Side-chain replacements in a minibinder against a Pseudomonas DUF2384 protein

The target was a DUF2384 domain-containing protein from Pseudomonas.

Target sequence: MRYWIVDGCAEEAGWVRLGIPAQGDALLTLIRAGFPFCILERVGHEFQLTPKQLRERLAIPASTLRRRRQSGRFTPGESDQLFQLVGVLTCVYALFEGDVAQAQAWMGKPMYGLGGRCANDMLGTQVERQALLTLVGQIEHGVLS

Starting minibinder, 63 residues: MLERVIRLLRKVPSMTEENIQKVKEEADSTFFRIADRVMRKYPGESEEEIGSKIGKVVKLEFA

A model of the two together, with the target as the first chain:
């Protein structure tokens, strides 16, 4: 199996609770088929985020999200974005050991290492998500021994 | 917590007085939660090593 999450901050336990394979052929198949819409609801529950917050962080228009609720399934591209968002959120929440209020407060803070942006504003593109993951990794691991 | 963090940061050669002042003025509960985690996660490391890790957090959050 190949490991799809950079730096290893996100563990498989969170993926199991969401019904998302963390890696391997099963993940690739599910992404290509498109994630069932219920996965978004599970993500909202797991990270205590409203549908509006999730939509804004995924940069998905409200009209598009309504259509996905009706069809029951995301596109492959939207599924990949949701997968990447879950990876980032898992790493951030792990930094705060599951304290949702602290994690959410931290994500609203301007960060010098993000050029003055908040983590909440770094979730809409993969380049931004990767930059945030790198910063979290630097915090989590500090100086390499 | 704040005073312990400051003592650790003063052991880090790259940590300027401006960096330390930013911590005194701007550090909040989320910063101290991370600092506390660092202190607990690496119990066998020297104060200089712990200070270096917290100093990286300072630079990433405050400059």
């Amino acid at each position: 199996m190949r490991y799809w999450i950079v730096d290893g901050c996100a563990e498989e336990a969170g993926w199991v609770r969401l019904g998302i394979p963390a890696q391997g052929d099963a993940l690739l198949t599910l992404i290509r088929a498109g994630f069932p819409f219920c996965i978004l609801e599970r993500v909202g529950h797991e990270f205590q985020l409203t549908p509006k917050q999730l939509r804004e962080r995924l940069a998905i228009p409200a009209s598009t999200l309504r259509r996905r609720r009706q069809s029951g399934r995301f596109t492959p591209g939207e599924s990949d974005q949701l997968f990447q968002l879950v990876g980032v959120l898992t790493c951030v929440y792990a930094l705060f050991e599951g304290d949702v209020a602290q994690a959410q407060a931290w994500m609203g803070k301007p960060m010098y290492g993000l050029g003055g942006r908040c983590a909440n504003d770094m979730l809409g593109t993969q380049v931004e998500r990767q930059a945030l993951l790198t910063l979290v990794g630097q915090i989590e691991h500090g100086v390499l021994s | 917590m704040l005073e312990r963090v400051i003592r650790l940061l003063r052991k880090v050669p790259s940590m300027t007085e401006e960096n330390i002042q930013k911590v005194k003025e701007e550090a909040d509960s989320t910063f101290f939660r991370i600092a506390d985690r660092v202190m607990r996660k690496y119990p066998g490391e020297s104060e200089e090593e712990i200070g270096s890790k917290i100093g990286k957090v300072v630079k990433l959050e405050f400059a």

Every structure and every effect on binding described here was predicted by computation, not measured.

The first round put isoleucine in place of Val38, in helix 3 of the binder, and computed binding went up. Valine had made no steady contact with the target, whereas isoleucine, one carbon larger, just reached the target's Ile139. The extra carbon may have filled a little nonpolar space, although so light a contact hardly explained the gain in full. Ile38 was carried forward.

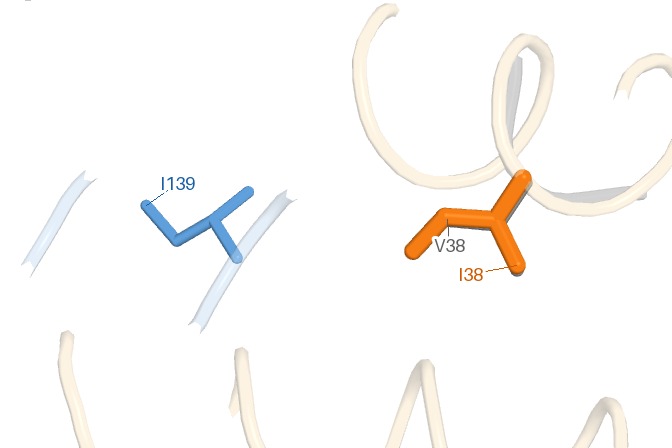
Isoleucine (orange, the new side chain) in place of the binder's Val38 (gray, the old one), with Ile139 of the target (blue). Throughout, dashed lines are the polar contacts of just the one model drawn; a bond that most other predictions lack is treated as absent in the text.

Round two tried serine in place of Thr30, also in helix 3, and the variant ranked about level with the best design so far. Threonine had rested against the target's Phe96, Gln102, Ala105 and Trp106. Serine, lacking the methyl group, packed only against the two aromatic residues, but it preserved the hydrogen bond to target Lys109 and the backbone hydrogen bond to Gln102. Keeping a small side chain with a hydroxyl was apparently enough. Thr30 stayed.

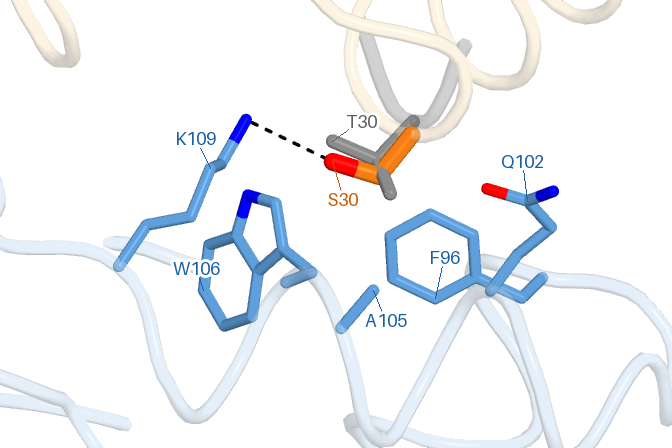
Serine in place of binder Thr30, with target Phe96, Gln102, Ala105, Trp106 and Lys109.

With tryptophan in place of Arg37 in round three, computed binding went down sharply. This helix 3 arginine had formed salt bridges with the target's Glu97 and Glu140, hydrogen-bonded to the backbone of Ala94 and lain against Leu95. Tryptophan still touched Leu95 and both glutamates but made none of those polar bonds, and the binder's Lys41 also lost its salt bridge to Glu140. A bulky neutral ring was probably a poor partner for two carboxylates, and it was not kept.

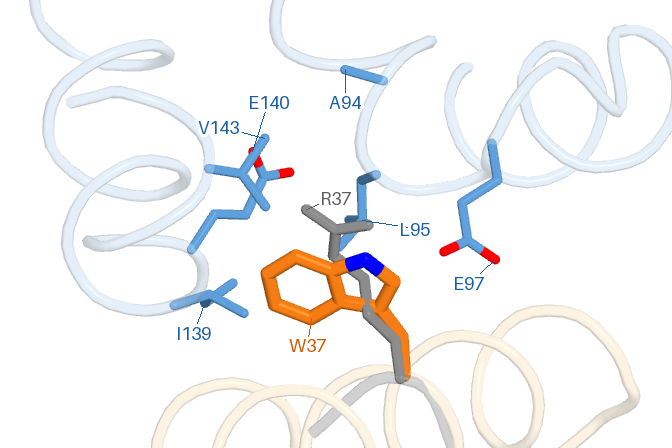
Tryptophan in place of binder Arg37, with target Ala94, Leu95, Glu97, Ile139, Glu140 and Val143.

Round four combined alanine in place of Arg37 with serine in place of Phe62, and the variant ranked lower than the best design so far. Alanine retained none of the arginine's contacts. At position 62, in helix 4, both side chains merely grazed the target's Tyr112, though the neighbouring binder residue Glu61 lost its hydrogen bond to target Trp106. The missing arginine seemed the likelier cause, but the two effects could not be separated. Both replacements were dropped.

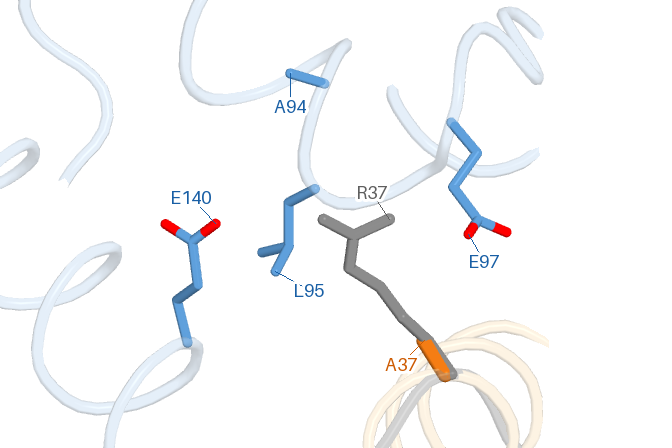
Alanine in place of binder Arg37, with target Ala94, Leu95, Glu97 and Glu140.

In round five, arginine in place of Glu61 sent computed binding far down. From helix 4, the glutamate had paired with the target's Lys109, hydrogen-bonded to Trp106, packed against Met111 and made a main-chain hydrogen bond with Tyr112. The variant could not be placed reliably on the target, so its contacts were unknown. A longer, positive side chain would plausibly repel the lysine and could not accept the tryptophan's hydrogen bond. Glu61 was retained.

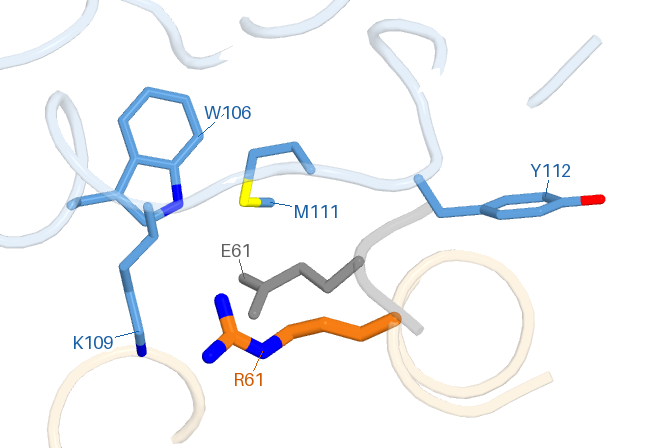
Arginine in place of binder Glu61, with target Trp106, Lys109, Met111 and Tyr112.

Round six introduced asparagine in place of Thr30 and tyrosine in place of Arg40, both in helix 3, and the design ranked far lower. Thr30 had been tucked against the target's Phe96 and Trp106, while Arg40 had formed a salt bridge with target Glu97. No dependable model of the new complex emerged. Asparagine may have been too large or polar for its site, tyrosine may have removed a useful charge, or both. Neither was adopted.

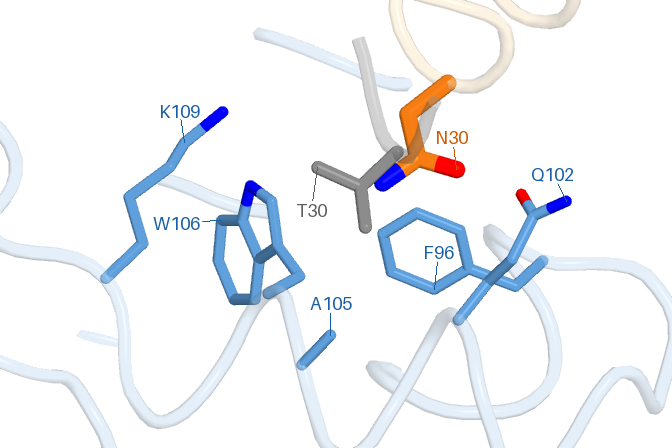
Asparagine in place of binder Thr30, with target Phe96, Gln102, Ala105, Trp106 and Lys109.

Lysine in place of Arg33, in round seven, left computed binding essentially unchanged. The helix 3 arginine had lain against the target's Phe96, hydrogen-bonded to its backbone and formed salt bridges with Glu97 and Asp99. Lysine kept only the Asp99 bridge, while packing against Phe96, Asp99 and Gln102. The arginine's additional polar bonds therefore seemed dispensable, but the best design so far remained as it was.

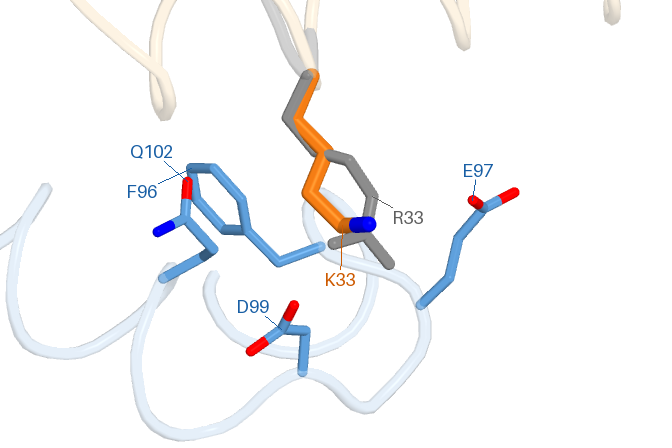
Lysine in place of binder Arg33, with target Phe96, Glu97, Asp99 and Gln102.

Round eight tested tyrosine in place of Arg33, and this variant also ranked about the same. Tyrosine gave up both salt bridges, yet kept the packing and backbone hydrogen bond with the target's Phe96 and hydrogen-bonded to Glu97. All three side chains seen at this position lay against Phe96, which suggested that covering it mattered more than carrying a charge. Arg33 again stayed.

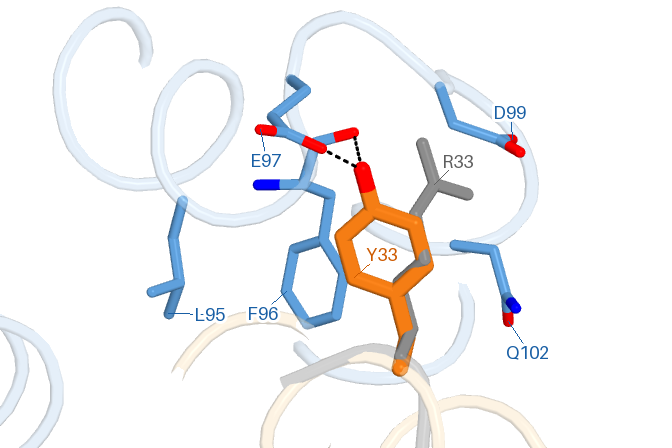
Tyrosine in place of binder Arg33, with target Leu95, Phe96, Glu97, Asp99 and Gln102.

Round nine put glutamate in place of both Arg37 and Lys56, and computed binding went down steeply. Arg37 had bridged the target's Glu97 and Glu140, whereas Lys56, in helix 4, had only leaned on target Gly142. The variant's position on the target was uncertain. Repulsion from an acid set between two acids was a reasonable inference, in line with the other losses of Arg37, although position 56 may have contributed. The pair was discarded.

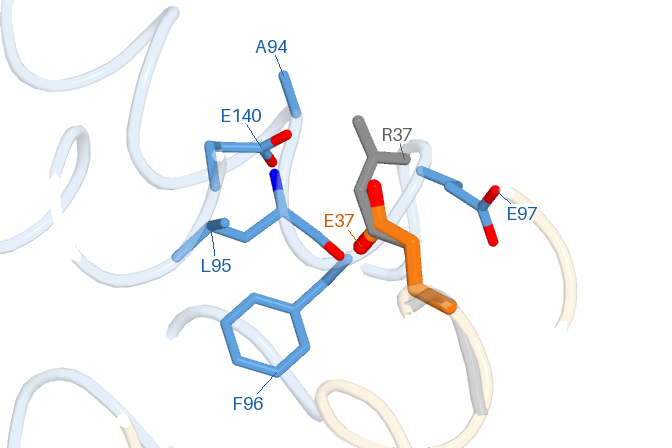
Glutamate in place of binder Arg37, laid onto the earlier design's pose, with target Ala94, Leu95, Phe96, Glu97 and Glu140.

In round ten, threonine in place of Ser29 and tyrosine in place of Phe62 made no clear difference to the ranking. Threonine, in helix 3, repeated the serine's hydrogen bond to the target's Gln102. Tyrosine only brushed target Lys109 and Tyr112, and the binder's Ala63 ceased to pack against Tyr112. These conservative replacements appeared to leave the main interactions intact, and neither was carried forward.

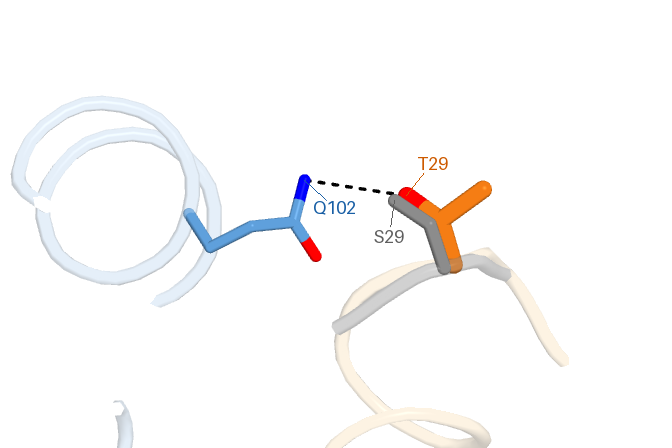
Threonine in place of binder Ser29, with target Gln102.

Round eleven tried alanine in place of Ile34, and the variant ranked far below the best design so far. Isoleucine had projected from helix 3 into a hydrophobic cluster formed by the target's Phe96, Trp106 and Ile139. With alanine, the prediction gave no trustworthy bound arrangement. A lone methyl group presumably could not fill that space, and the size of the loss from one replacement pointed to Ile34 as an anchor. It was retained.

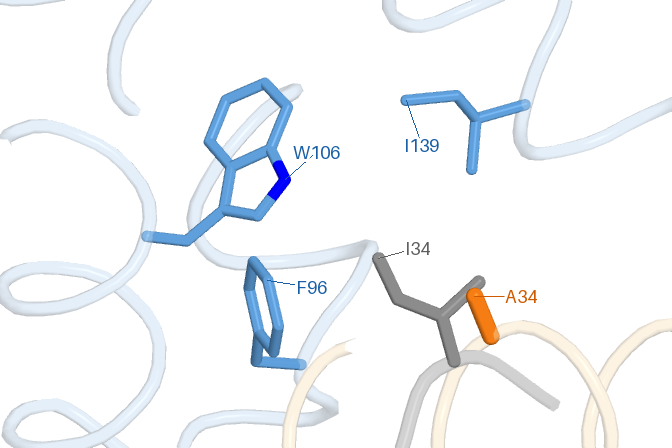
Alanine in place of binder Ile34, with target Phe96, Trp106 and Ile139.

Round twelve paired aspartate in place of Ile34 with isoleucine in place of Glu61, and computed binding went down by a large margin. The complex was too uncertain for new contacts to be read. In the earlier arrangement, aspartate would have brought a charge into the hydrophobic cluster, and isoleucine could not have reproduced the glutamate's polar bonds to the target's Trp106 and Lys109. Either might have sufficed, and both were set aside.

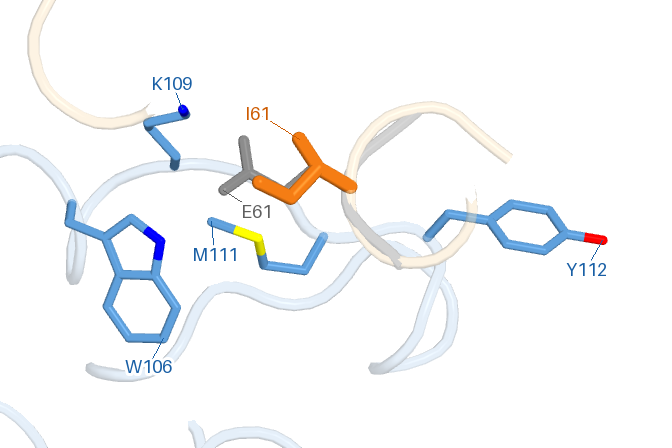
Isoleucine in place of binder Glu61, laid onto the earlier design's pose, with target Trp106, Lys109, Met111 and Tyr112.

With leucine in place of Ile34 and arginine in place of Glu61, the design in round thirteen ranked far lower. Both original residues had contacted the target's Trp106, and again no reliable complex was obtained. Because arginine at position 61 had already caused a large drop alone, the result said little about whether leucine could serve at position 34. Neither replacement was kept.

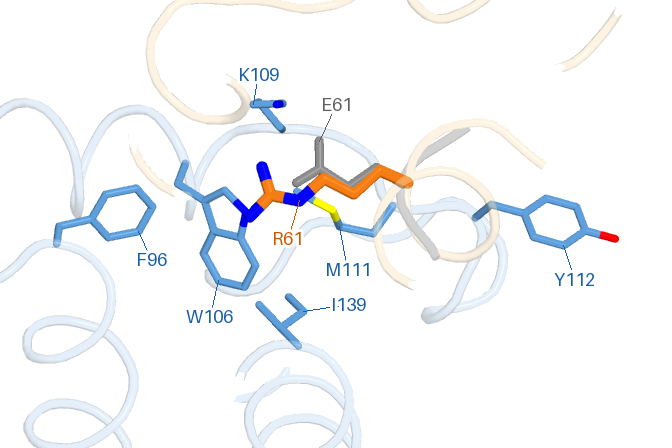
Arginine in place of binder Glu61, laid onto the earlier design's pose, with target Phe96, Trp106, Lys109, Met111, Tyr112 and Ile139.

Round fourteen put arginine in place of Lys53 and valine in place of Lys56, both in helix 4, and computed binding went up. Lys53 had scarcely reached the target's His141, whereas arginine hydrogen-bonded to that residue's backbone and packed against Gly142. Valine extended the contact at position 56 from target Gly142 alone to Val143 and Leu144 as well. Elsewhere, binder Ile34 gained contact with target Leu95, and binder Arg37 lost its salt bridge to target Glu97. A long hydrogen-bond donor and a compact nonpolar side chain seemed to suit this target loop, with its accessible backbone and hydrophobic residues, though neither could be credited alone. Both joined Ile38 in the best design so far.

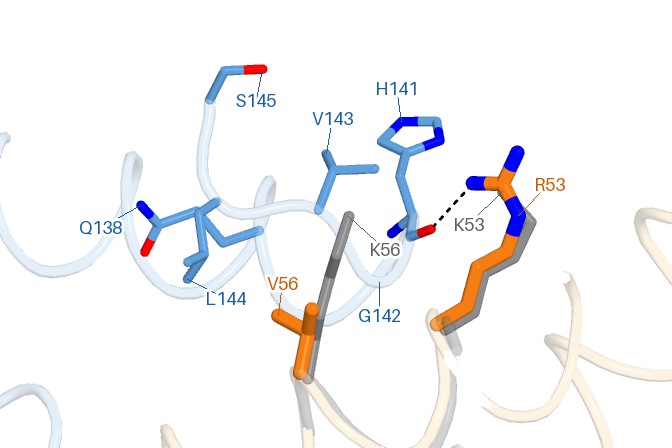
Arginine in place of binder Lys53 and valine in place of Lys56, with target Gln138, His141, Gly142, Val143, Leu144 and Ser145.

Round fifteen repeated lysine in place of Arg33 on this new background, and computed binding held roughly steady. Lysine kept the packing against the target's Phe96 and the salt bridge with Asp99, but lost the Glu97 bridge, the bond to the Phe96 backbone and the contacts with Gln102. The result agreed with the tolerance seen earlier at this position, and Arg33 remained.

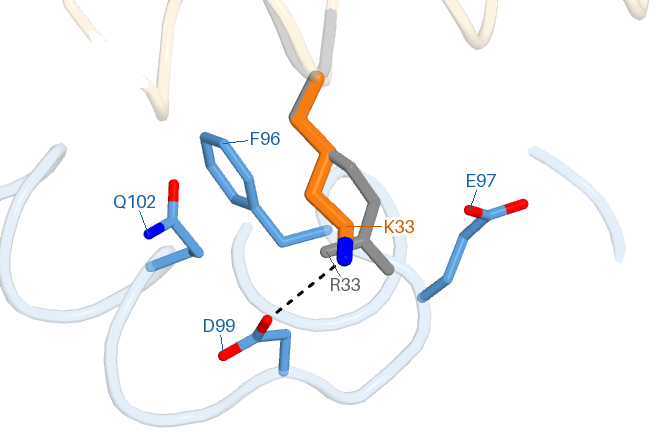
Lysine in place of binder Arg33, with target Phe96, Glu97, Asp99 and Gln102.

In round sixteen, phenylalanine in place of Leu60 ranked lower than the best design so far. The helix 4 leucine had nestled against the target's Leu135, Gln138 and Leu144. Phenylalanine preserved the first two contacts and the main-chain hydrogen bonds with target Tyr112 and Gly113, but no longer packed against Leu144. The flat, larger ring probably matched the site less well than a branched side chain, and Leu60 was kept.

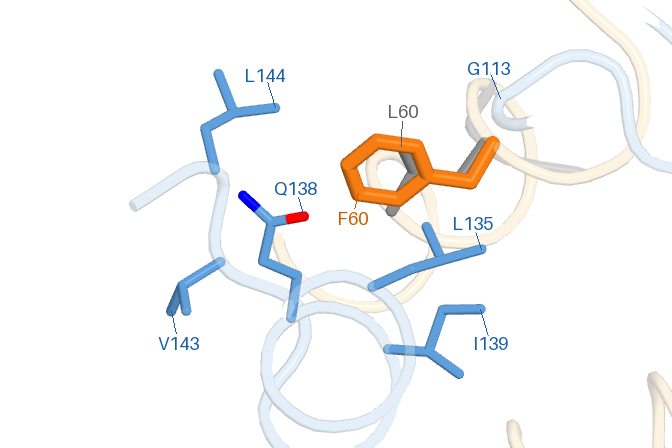
Phenylalanine in place of binder Leu60, with target Gly113, Leu135, Gln138, Ile139, Val143 and Leu144.

The best design overall came from round fourteen and differed from the start by Ile38, Arg53 and Val56. It ranked far higher than the starting design, and its interface was predicted with confidence.

Final sequence: MLERVIRLLRKVPSMTEENIQKVKEEADSTFFRIADRIMRKYPGESEEEIGSRIGVVVKLEFA

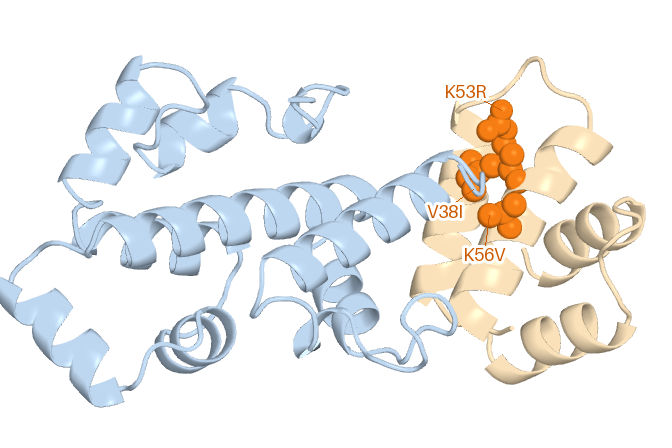
The whole final complex, with the target in pale blue, the binder in pale orange and the side chains that differ from the start as orange spheres.

Taken together, the predictions favored a binder with a closely fitted nonpolar centre flanked by complementary charges. Binder Ile34 supplied hydrophobic bulk against the target's Phe96 and Ile139, Leu60 provided a branched side chain beside target Leu135 and Leu144, and isoleucine was preferred to valine at position 38. Position 30 was served by a small hydroxyl-bearing residue, either threonine or serine. Among the charges, the predictions favored arginine at binder position 37, facing target Glu97 and Glu140, and glutamate at position 61, facing target Trp106 and Lys109. Arg53 and Val56 were favored as a pair against the target's stretch from His141 to Leu144.

Binder position 33 accepted arginine, lysine or tyrosine, and positions 29 and 62 tolerated conservative replacements made together. The changes to avoid, according to the predictions, were shrinking Ile34, reversing the charge of Glu61, giving up Arg37 and putting phenylalanine at position 60. Asparagine at position 30 with tyrosine at position 40 was also strongly disfavored, as was aspartate at 34 with isoleucine at 61, although each was tested only as a pair.